# Designing a minibinder against a putative phage head-tail adaptor: a trial-by-trial notebook

The target is a putative phage head-tail adaptor from Sphingobium; the sequence shown may be one domain of it.

Target sequence: MAFQPLRAGDLRTRIRIEVEGRVSNGQGGWTTAWSPVAVIWAKKVPLRGDEITRDSIQRAVSVTRFVIRHRSDVTAKHRIVEVKQVGEAYEVIGGPWNIRRIDDPYGRRDRLELDCEWQAGLG

Starting minibinder sequence: MTVKEKMLENDVEQLLDILDYDFKDDPEQAIKEVMDLFEMIVKEMGYENSEHYYKAKKIIEKRYKELLEERANQ

Folding the sequences together gives this model.
């Protein structure tokens, strides 16, 4: 299989990678707080392969792949949101996606492929 | 340094890393695509034709010249 490099022209989605923490609520309990790990440019690739099911009644699972330059500080415990810059802040415009798989194709350390599931509103 | 200046600095660092990687395959396409992204970033920040724009542009262009010189000397 031929190596397909990640190119600047592919990097058109700004994402924030976030890590979950717990913050005291001052009453003996905890609330979830998501903190930024990084704000970077990514290639956003919708994947449709796992939407095909053997049964017509199964729900499709929407998987989105984000391709980023290689880095060592991203784990499957992180999540991704899409952001845009508004003044001095990043405004969330998409997501969140949970990272389910991280892959470094061919071990080249030039990029990471982050296979993510959308966690919208099921509950 | 202001929050926006730090945000731009972070973006420029990423652009330089991208340029370094893409340069080896196609230098002219690499700088074109990096500059396209840079212009989009500057537009989002409202830094068009600003001191910050020209300063950052010089940094990226200097790196491109360095890469050209390195290739020419191999």
């Amino acid at each position: 299989m031929a190596f397909q490099p990640l190119r600047a022209g592919d990097l058109r989605t700004r994402i924030r990678i976030e890590v979950e923490g717990r913050v005291s609520n001052g009453q003996g309990g905890w609330t979830t707080a998501w903190s930024p790990v990084a704000v970077i440019w990514a290639k956003k690739v919708p994947l449709r392969g796992d939407e095909i099911t053997r049964d017509s009644i199964q729900r499709a699972v929407s998987v989105t792949r984000f391709v980023i330059r290689h880095r060592s500080d991203v784990t499957a415990k992180h999540r991704i949101v899409e952001v845009k810059q508004v003044g001095e802040a990043y405004e969330v415009i998409g997501g969140p996606w949970n990272i389910r798989r991280i892959d470094d194709p061919y071990g080249r350390r030039d990029r990471l492929e982050l296979d993510c599931e959308w966690q919208a509103g099921l509950g | 340094m202001t929050v926006k200046e730090k945000m731009l600095e972070n973006d420029v660092e990423q652009l330089l890393d991208i340029l370094d990687y893409d340069f080896k395959d196609d230098p002219e396409q690499a700088i074109k695509e990096v500059m396209d992204l840079f212009e989009m970033i500057v537009k989002e920040m409202g830094y068009e034709n600003s001191e910050h724009y020209y300063k950052a542009k010089k940094i990226i262009e200097k790196r491109y010249k360095e890469l050209l010189e390195e290739r020419a000397n191999q």

Every structure, contact and binding outcome described here is computed; none has been measured in a laboratory.

## Trial 1: D11Q

The first template is the starting design, and the swap is D11Q, in the binder's helix 1. It is a poorer predicted binder than the template, which stays in place. In the template, Asp11 forms a salt bridge with the target's Arg14 and a hydrogen bond with the target's Trp41. Gln11 still hydrogen-bonds both residues, but it carries no charge, so the salt bridge is gone. Elsewhere, the binder's Gln14 loses its hydrogen bond to the backbone of Trp41, while Met40 and Glu44 pick up contacts with Arg12 and Gln85. The likeliest reason for the drop is the missing negative charge opposite Arg14.

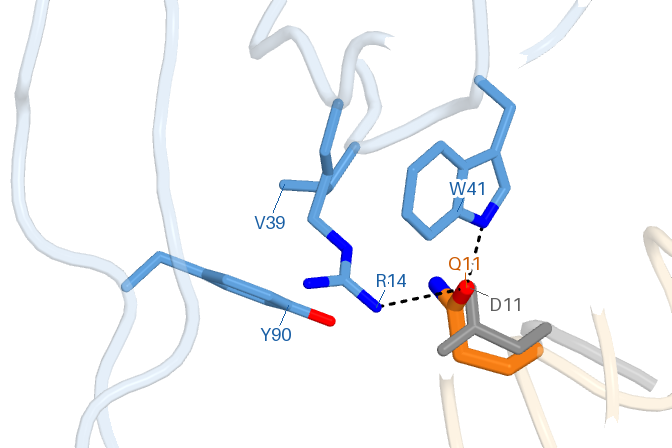
Close-up of D11Q with the target's Arg14, Val39, Trp41 and Tyr90; the old side chain is gray, the new one orange and the target's residues blue. These views use one predicted model apiece and draw its polar contacts as dashes; the description keeps to bonds found in a majority of the models.

## Trial 2: Y21E

Further along helix 1, the swap is Y21E. The result is about as good a predicted binder as the template, and the swap is not carried forward. Tyr21 lies against the target's Arg69 and Asp110 and hydrogen-bonds the backbone of Arg109. Glu21 gives nearly all of that up, keeping only a marginal touch on Arg69. Meanwhile the binder's Glu44 gains packing on Gln85 and a hydrogen bond to its backbone. Perhaps that gain offsets the loss, or perhaps Tyr21's contacts count for little; this trial cannot separate the two.

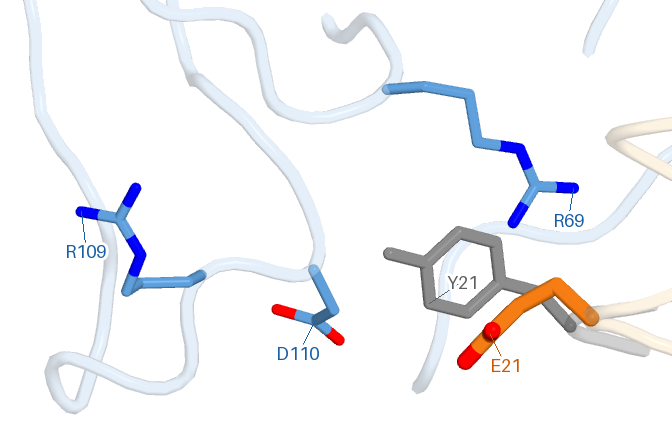
Close-up of Y21E with the target's Arg69, Arg109 and Asp110.

## Trial 3: Q14V

The swap is Q14V, in the middle of helix 1, and it is a far poorer predicted binder. The template is unchanged. Gln14 hydrogen-bonds the backbone of the target's Val39 and Trp41 and packs against Ile40 between them. With Val14, the model finds no reliable placement for the complex, so there are no new contacts to read. Valine's side chain cannot hydrogen-bond, which probably leaves the polar backbone of this strand without its partner.

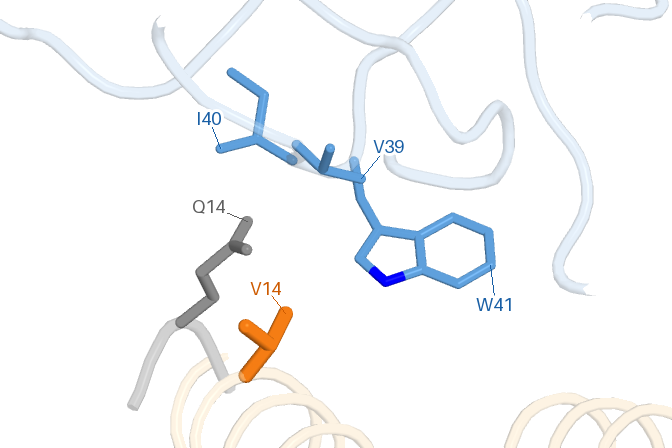
Close-up of Q14V with the target's Val39, Ile40 and Trp41.

## Trial 4: E33Q

This swap, E33Q, moves to helix 2 and removes a charge while keeping the side chain's size. As a predicted binder it is about equal to the template, which is retained. Glu33 has a salt bridge with the target's Arg7, packs on Ala8 and Gly9, and hydrogen-bonds the backbone of Gly9. Gln33 keeps everything except the salt bridge. The inference is that packing and hydrogen bonding matter more at this position than the charge does.

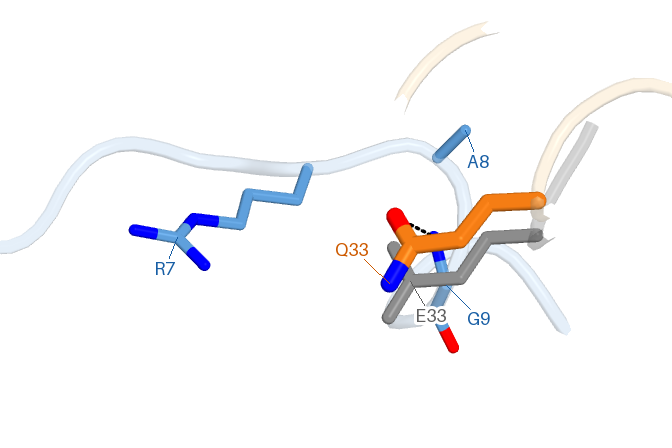
Close-up of E33Q with the target's Arg7, Ala8 and Gly9.

## Trial 5: K4L and L37P

Two swaps come together: K4L near the start of helix 1 and L37P within helix 2. The pair is a far poorer predicted binder, and neither swap is kept. Lys4 packs on the target's Gly87 and Glu88, while Leu37 packs on Trp41. The changed design has no trustworthy predicted pose, so neither new side chain can be assigned a contact. Proline commonly disrupts a helix, which makes L37P a plausible culprit, but the pair does not show how much each swap contributes.

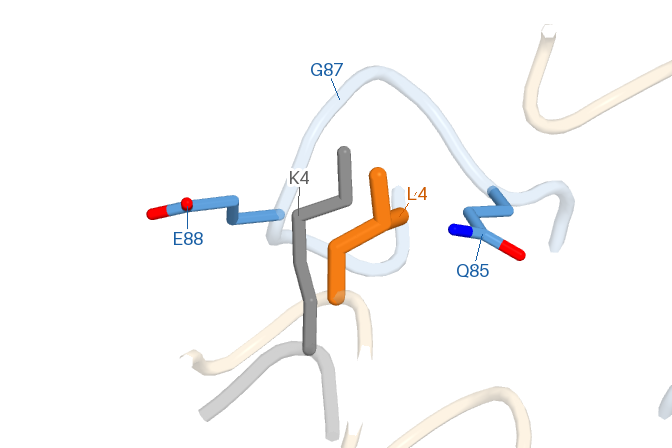
Close-up of K4L with the target's Gln85, Gly87 and Glu88.

## Trial 6: K4I and E44A

Again there are two swaps, K4I in helix 1 and E44A in helix 2. Together they make a far poorer predicted binder than the template, which carries on unaltered. Lys4 rests on the target's Gly87 and Glu88; Glu44 only grazes Arg14 and Gln85. After the swaps, the prediction no longer settles on a dependable arrangement. Both replacements are uncharged, so a positive group near Glu88 and a negative one near Arg14 disappear at once. Either loss could matter, and the trial cannot divide the blame.

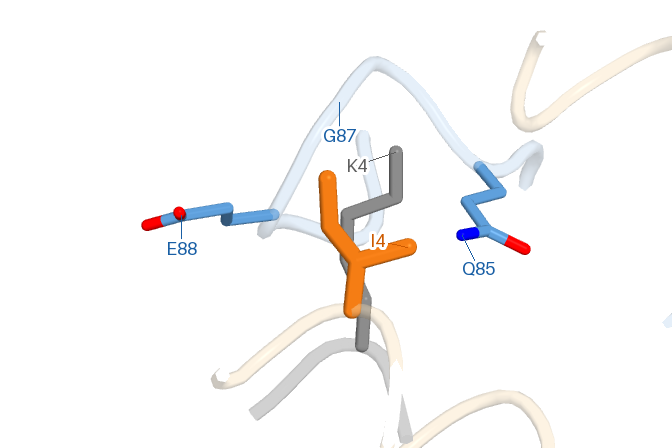
Close-up of K4I with the target's Gln85, Gly87 and Glu88.

## Trial 7: M45L

The swap M45L exchanges one greasy side chain for another in helix 2. It is about as strong a predicted binder as the template and is not adopted. Met45 packs on the target's Gln85, and Leu45 does the same. With similar size and polarity, the two side chains appear interchangeable here.

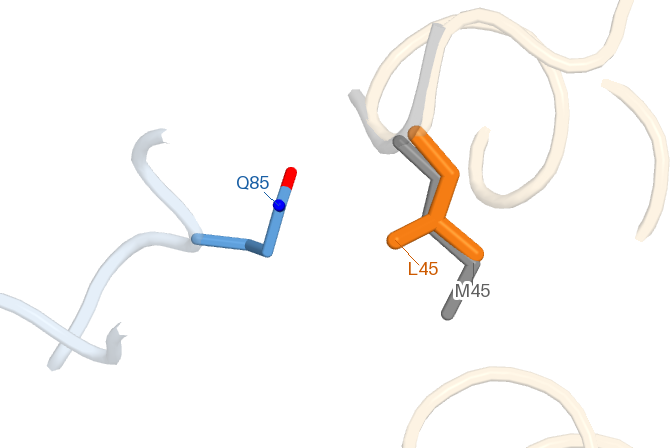
Close-up of M45L with the target's Gln85.

## Trial 8: E33V

Position 33 in helix 2 returns, this time as E33V. This is a far poorer predicted binder, so Glu33 stays in the template. Glu33 offers a salt bridge to the target's Arg7, packing on Ala8 and Gly9, and a hydrogen bond to Gly9's backbone. With Val33, no pose can be trusted. Since the uncharged E33Q holds level, the loss of charge alone is an unlikely explanation; valine's inability to hydrogen-bond through its side chain fits both results better.

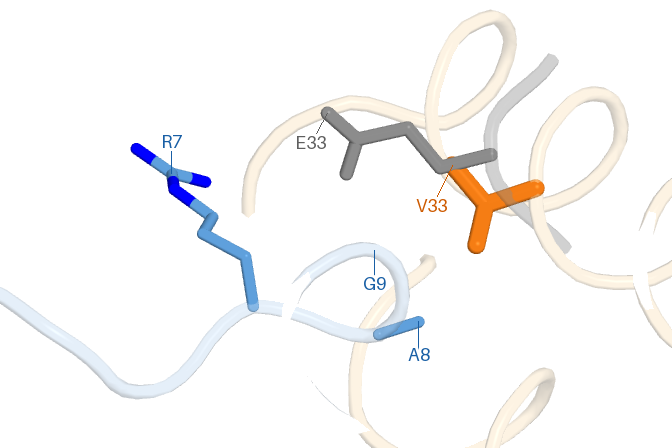
Close-up of E33V with the target's Arg7, Ala8 and Gly9.

## Trial 9: D25E and E33K

The two swaps are D25E, late in helix 1, and E33K in helix 2. The double change is a far poorer predicted binder and is set aside. Asp25 has no steady contact with the target, and D25E preserves its negative charge. Glu33, by contrast, bridges to the target's Arg7, packs on Ala8 and Gly9 and hydrogen-bonds the backbone of Gly9. The model cannot place the new complex with confidence. Lysine would bring a positive charge towards Arg7, so repulsion is a reasonable suspicion, though the two swaps are not tested apart.

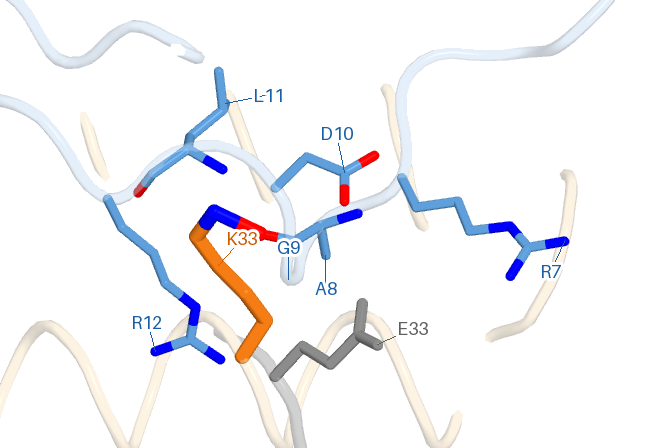
Close-up of E33K with the target's Arg7, Ala8, Gly9, Asp10, Leu11 and Arg12.

## Trial 10: N10Q and E44K

Here N10Q in helix 1 is paired with E44K in helix 2. The outcome is a far poorer predicted binder, and the template remains as it was. Neither Asn10 nor Gln10 has a steady target contact. Glu44 lightly touches the target's Arg14 and Gln85, whereas Lys44 holds on to nothing. The changes spread: the binder's Lys4 leaves Gly87 and Glu88, and Leu37 trades Trp41 for Leu11, while Met40 gains Arg12. Placing a positive side chain near Arg14 may be part of the problem, but the pairing leaves this open.

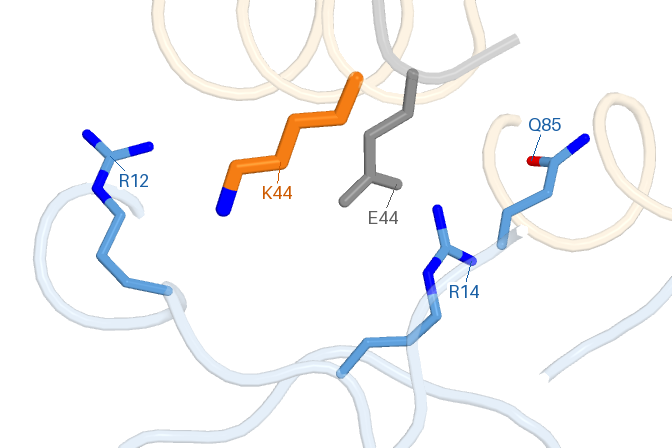
Close-up of E44K with the target's Arg12, Arg14 and Gln85.

## Trial 11: K4Q

K4Q, near the start of helix 1, is tested alone. It is about an even match for the template as a predicted binder, and Lys4 is retained. Lys4 packs on the target's Gly87 and Glu88; Gln4 makes only faint contact with those two and Gln85. Losing the positive charge and most of the packing therefore seems to cost little, provided the replacement is polar.

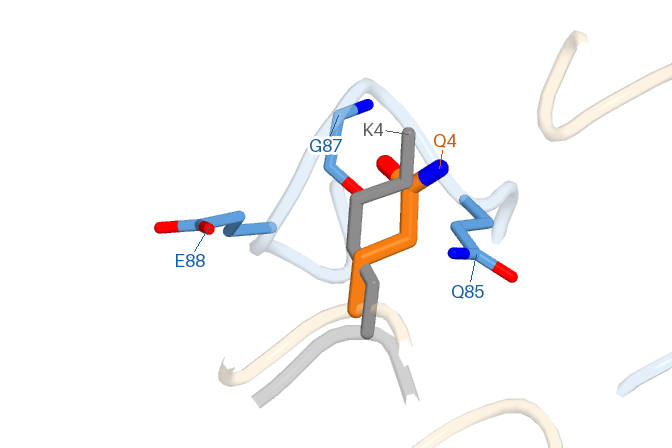
Close-up of K4Q with the target's Gln85, Gly87 and Glu88.

## Trial 12: D22F and L37Y

One swap falls in each helix: D22F in helix 1 and L37Y in helix 2. Taken together they give a poorer predicted binder, and the template keeps both original residues. Asp22 forms a salt bridge with the target's Arg69 and hydrogen-bonds the backbone of Ala8; Phe22 instead packs on Leu6, Arg7 and Ala8. Tyr37 keeps Leu37's packing on Trp41, adds Leu11 and Arg12, and hydrogen-bonds the backbone of Leu11. The binder's Asp17 takes up a salt bridge with Arg69, and Tyr21 hydrogen-bonds Asp110. Against this, Lys4 loses Gly87, Glu33 loses its packing on Gly9, and Met40 loses Trp41. Those losses may outweigh the new contacts, but which swap causes them is unknown.

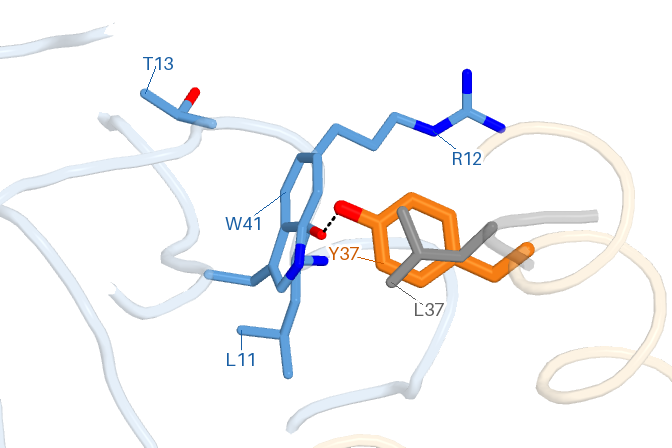
Close-up of L37Y with the target's Leu11, Arg12, Thr13 and Trp41.

## Trial 13: L37A

Now position 37 in helix 2 is changed alone, by L37A. It is a far poorer predicted binder, so Leu37 stays. Leu37 packs on the target's Trp41, and once it becomes alanine the prediction offers no firm pose. Alanine is hydrophobic too, but much smaller, so the likely deficit is bulk against the large Trp41 side chain.

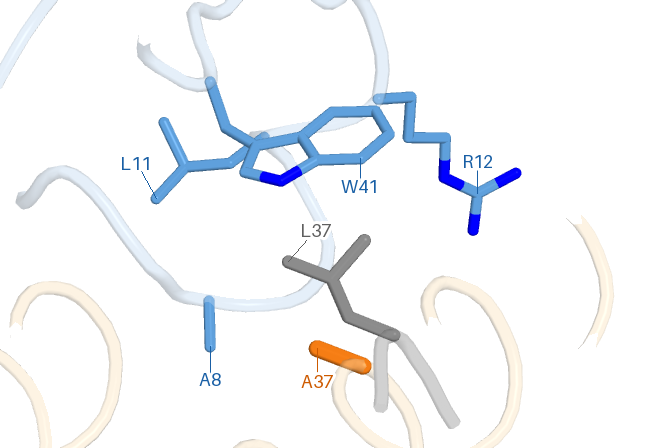
Close-up of L37A with the target's Ala8, Leu11, Arg12 and Trp41.

## Trial 14: D11M

The swap D11M revisits the first position tried, in helix 1, and it is a far poorer predicted binder. Asp11 remains in the template, with its salt bridge to the target's Arg14 and its hydrogen bond to Trp41. Met11 yields no pose firm enough to interpret. Gln11, which loses the charge but keeps the hydrogen bonds, suffers a smaller drop. Together the two swaps suggest that both polarity and negative charge are useful here.

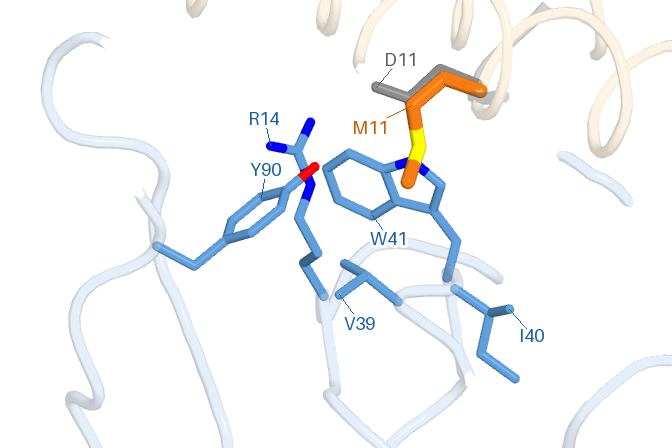
Close-up of D11M with the target's Arg14, Val39, Ile40, Trp41 and Tyr90.

## Trial 15: Q29R and D36W

Both swaps, Q29R and D36W, lie in helix 2. The combination is a far poorer predicted binder, and neither is carried forward. Gln29 scarcely reaches the target's Arg7; Arg29 packs on it, despite the like charges. Asp36 just brushes Arg12, while Trp36 packs there. Yet the binder's Asp11 loses its hydrogen bond to Trp41, and Gln14 loses the one to Trp41's backbone. The bulk of tryptophan may disturb the fit, but the pair alone does not establish that.

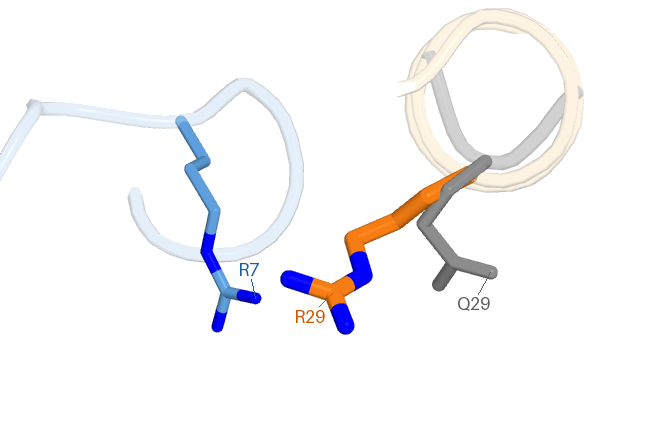
Close-up of Q29R with the target's Arg7.

## Trial 16: M7Y and Y21D

Helix 1 takes two swaps, M7Y and Y21D. The design is a far poorer predicted binder, and the template is still the starting design. Met7 packs on the target's Gln85, Glu88, Ala89 and Tyr90. Tyr7 keeps most of this and hydrogen-bonds the backbone of Glu88. Tyr21's contacts with Arg69, Asp110 and the backbone of Arg109 vanish with Asp21. In addition, the binder's Lys4 leaves Gly87 and Glu88, and Asp22 drops its hydrogen bond to the backbone of Ala8, while Ile18 gains Arg69 and Leu37 gains Leu11. Because Y21E gives up almost as much at position 21 without a clear penalty, that loss alone is a weak explanation; the contacts do not settle the cause.

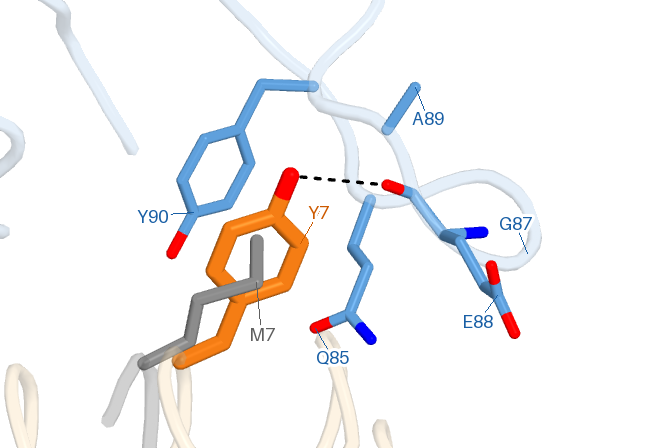
Close-up of M7Y with the target's Gln85, Gly87, Glu88, Ala89 and Tyr90.

## Trial 17: Q29R

Q29R in helix 2 is tried again, now without D36W. It is a better predicted binder than the template and becomes the new one. Gln29 makes only slight contact with the target's Arg7, whereas Arg29 packs on it. The two positive charges sit close together, which should count against the swap, so the longer side chain's packing is the more likely source of benefit. The binder's Met40 also gains Arg12, and Glu44 gains packing on Gln85. Set beside the earlier pair, this result points to D36W as the harmful member there.

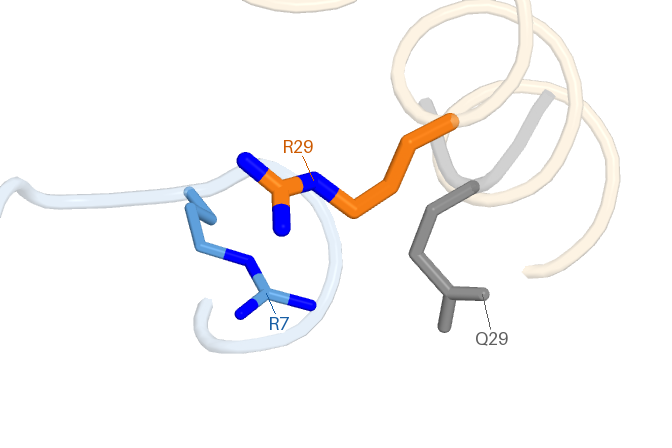
Close-up of Q29R with the target's Arg7.

## Trial 18: I18Y

On the template carrying Q29R, the swap is I18Y in helix 1. It too is a better predicted binder, and the template now holds both changes. Ile18 packs on the target's Ala8 and Leu11. Tyr18 stays on Leu11 and extends to Trp41 and Arg69. The binder's Gln14 gives up its hydrogen bond to the backbone of Trp41, evidently an affordable loss in this setting. A larger aromatic side chain probably suits this patch because it can cover Trp41 and Arg69 as well as Leu11.

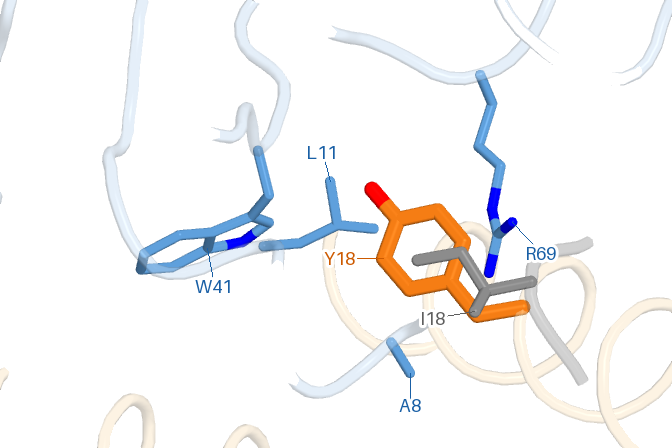
Close-up of I18Y with the target's Ala8, Leu11, Trp41 and Arg69.

## Trial 19: D25Y and M45A

The swaps are D25Y, late in helix 1, and M45A in helix 2, made on the template with Q29R and I18Y. The pair is a better predicted binder, and both swaps are carried forward. Asp25 has no steady target contact, but Tyr25 packs on the target's Pro5. Met45 packs on Gln85, while Ala45 hardly meets it. The binder's Glu44 adds packing on Lys84. An aromatic ring against proline is a favorable match and may explain the gain, though the trial does not isolate D25Y from M45A.

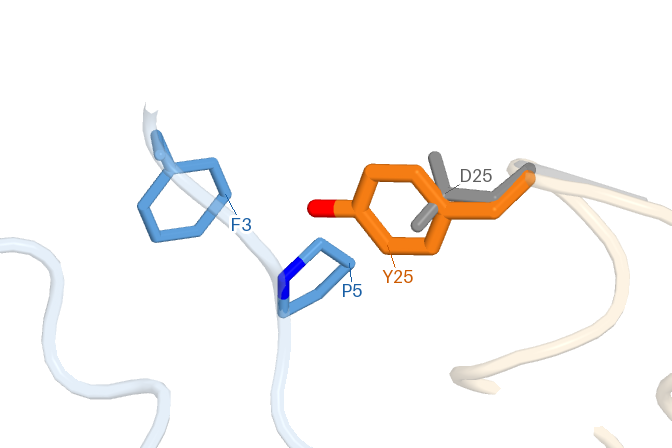
Close-up of D25Y with the target's Phe3 and Pro5.

## The final design

The overall best design is the template after D25Y and M45A, and it carries four swaps in all: Q29R, I18Y, D25Y and M45A. It is a far better predicted binder than the starting design, with a confidently modelled interface.

Final minibinder sequence: MTVKEKMLENDVEQLLDYLDYDFKYDPERAIKEVMDLFEMIVKEAGYENSEHYYKAKKIIEKRYKELLEERANQ

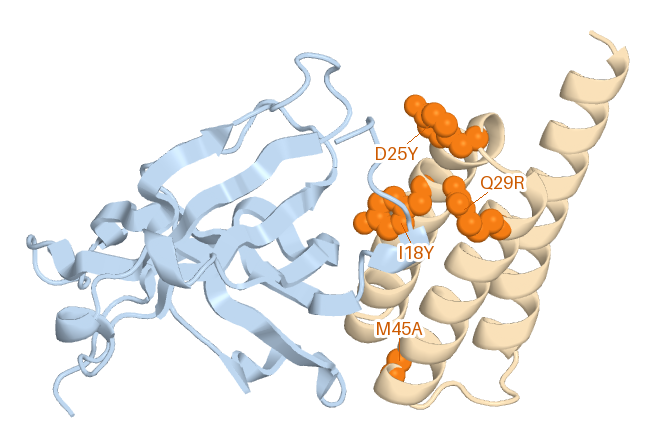
The whole final complex, with the target in pale blue, the binder in pale orange and the side chains that differ from the start shown as orange spheres.

## What this target wants from a binder

The predictions favor two helices that combine polar contacts with hydrophobic and aromatic packing. On helix 1, position 11 favors a negative side chain facing the target's Arg14: glutamine is poorer and methionine far poorer. Position 14 favors glutamine, which can hydrogen-bond the target's backbone around Val39; valine fails badly. Position 18 favors tyrosine over isoleucine, for its reach across Leu11, Trp41 and Arg69. Tyrosine at 25 looks promising against Pro5, but was tested only alongside M45A.

On helix 2, position 37 needs hydrophobic bulk against Trp41, and alanine is too small. Tyrosine and proline there appear only in losing pairs, so their own effects remain uncertain. Position 33 favors glutamate or glutamine, which can hydrogen-bond the backbone of Gly9; valine is to be avoided, and probably lysine, close to Arg7. Position 29 favors arginine, whose packing on Arg7 seems to outweigh the like charge. Tryptophan at 36 is best avoided, since Q29R does well without it.

Some positions are more forgiving. Lysine and glutamine perform alike at 4, although leucine and isoleucine occur there only in failed pairs. Methionine and leucine are equivalent at 45, and alanine is acceptable in the final combination. Glutamate can replace Tyr21 without clear cost.

Other advice is more tentative. Keeping Met7, Asp22 and Glu44 seems prudent: in the final model Met7 packs around Gln85 to Tyr90, Asp22 bridges to Arg69 and Glu44 bridges to Arg14. Changes at these three were tried only in pairs, all of which did worse, so their individual importance is unproven. The broad lesson the predictions favor is to keep polar partners for the target's arginines and exposed backbone, keep bulk over Trp41, and add larger side chains where they find new surface without disturbing those contacts.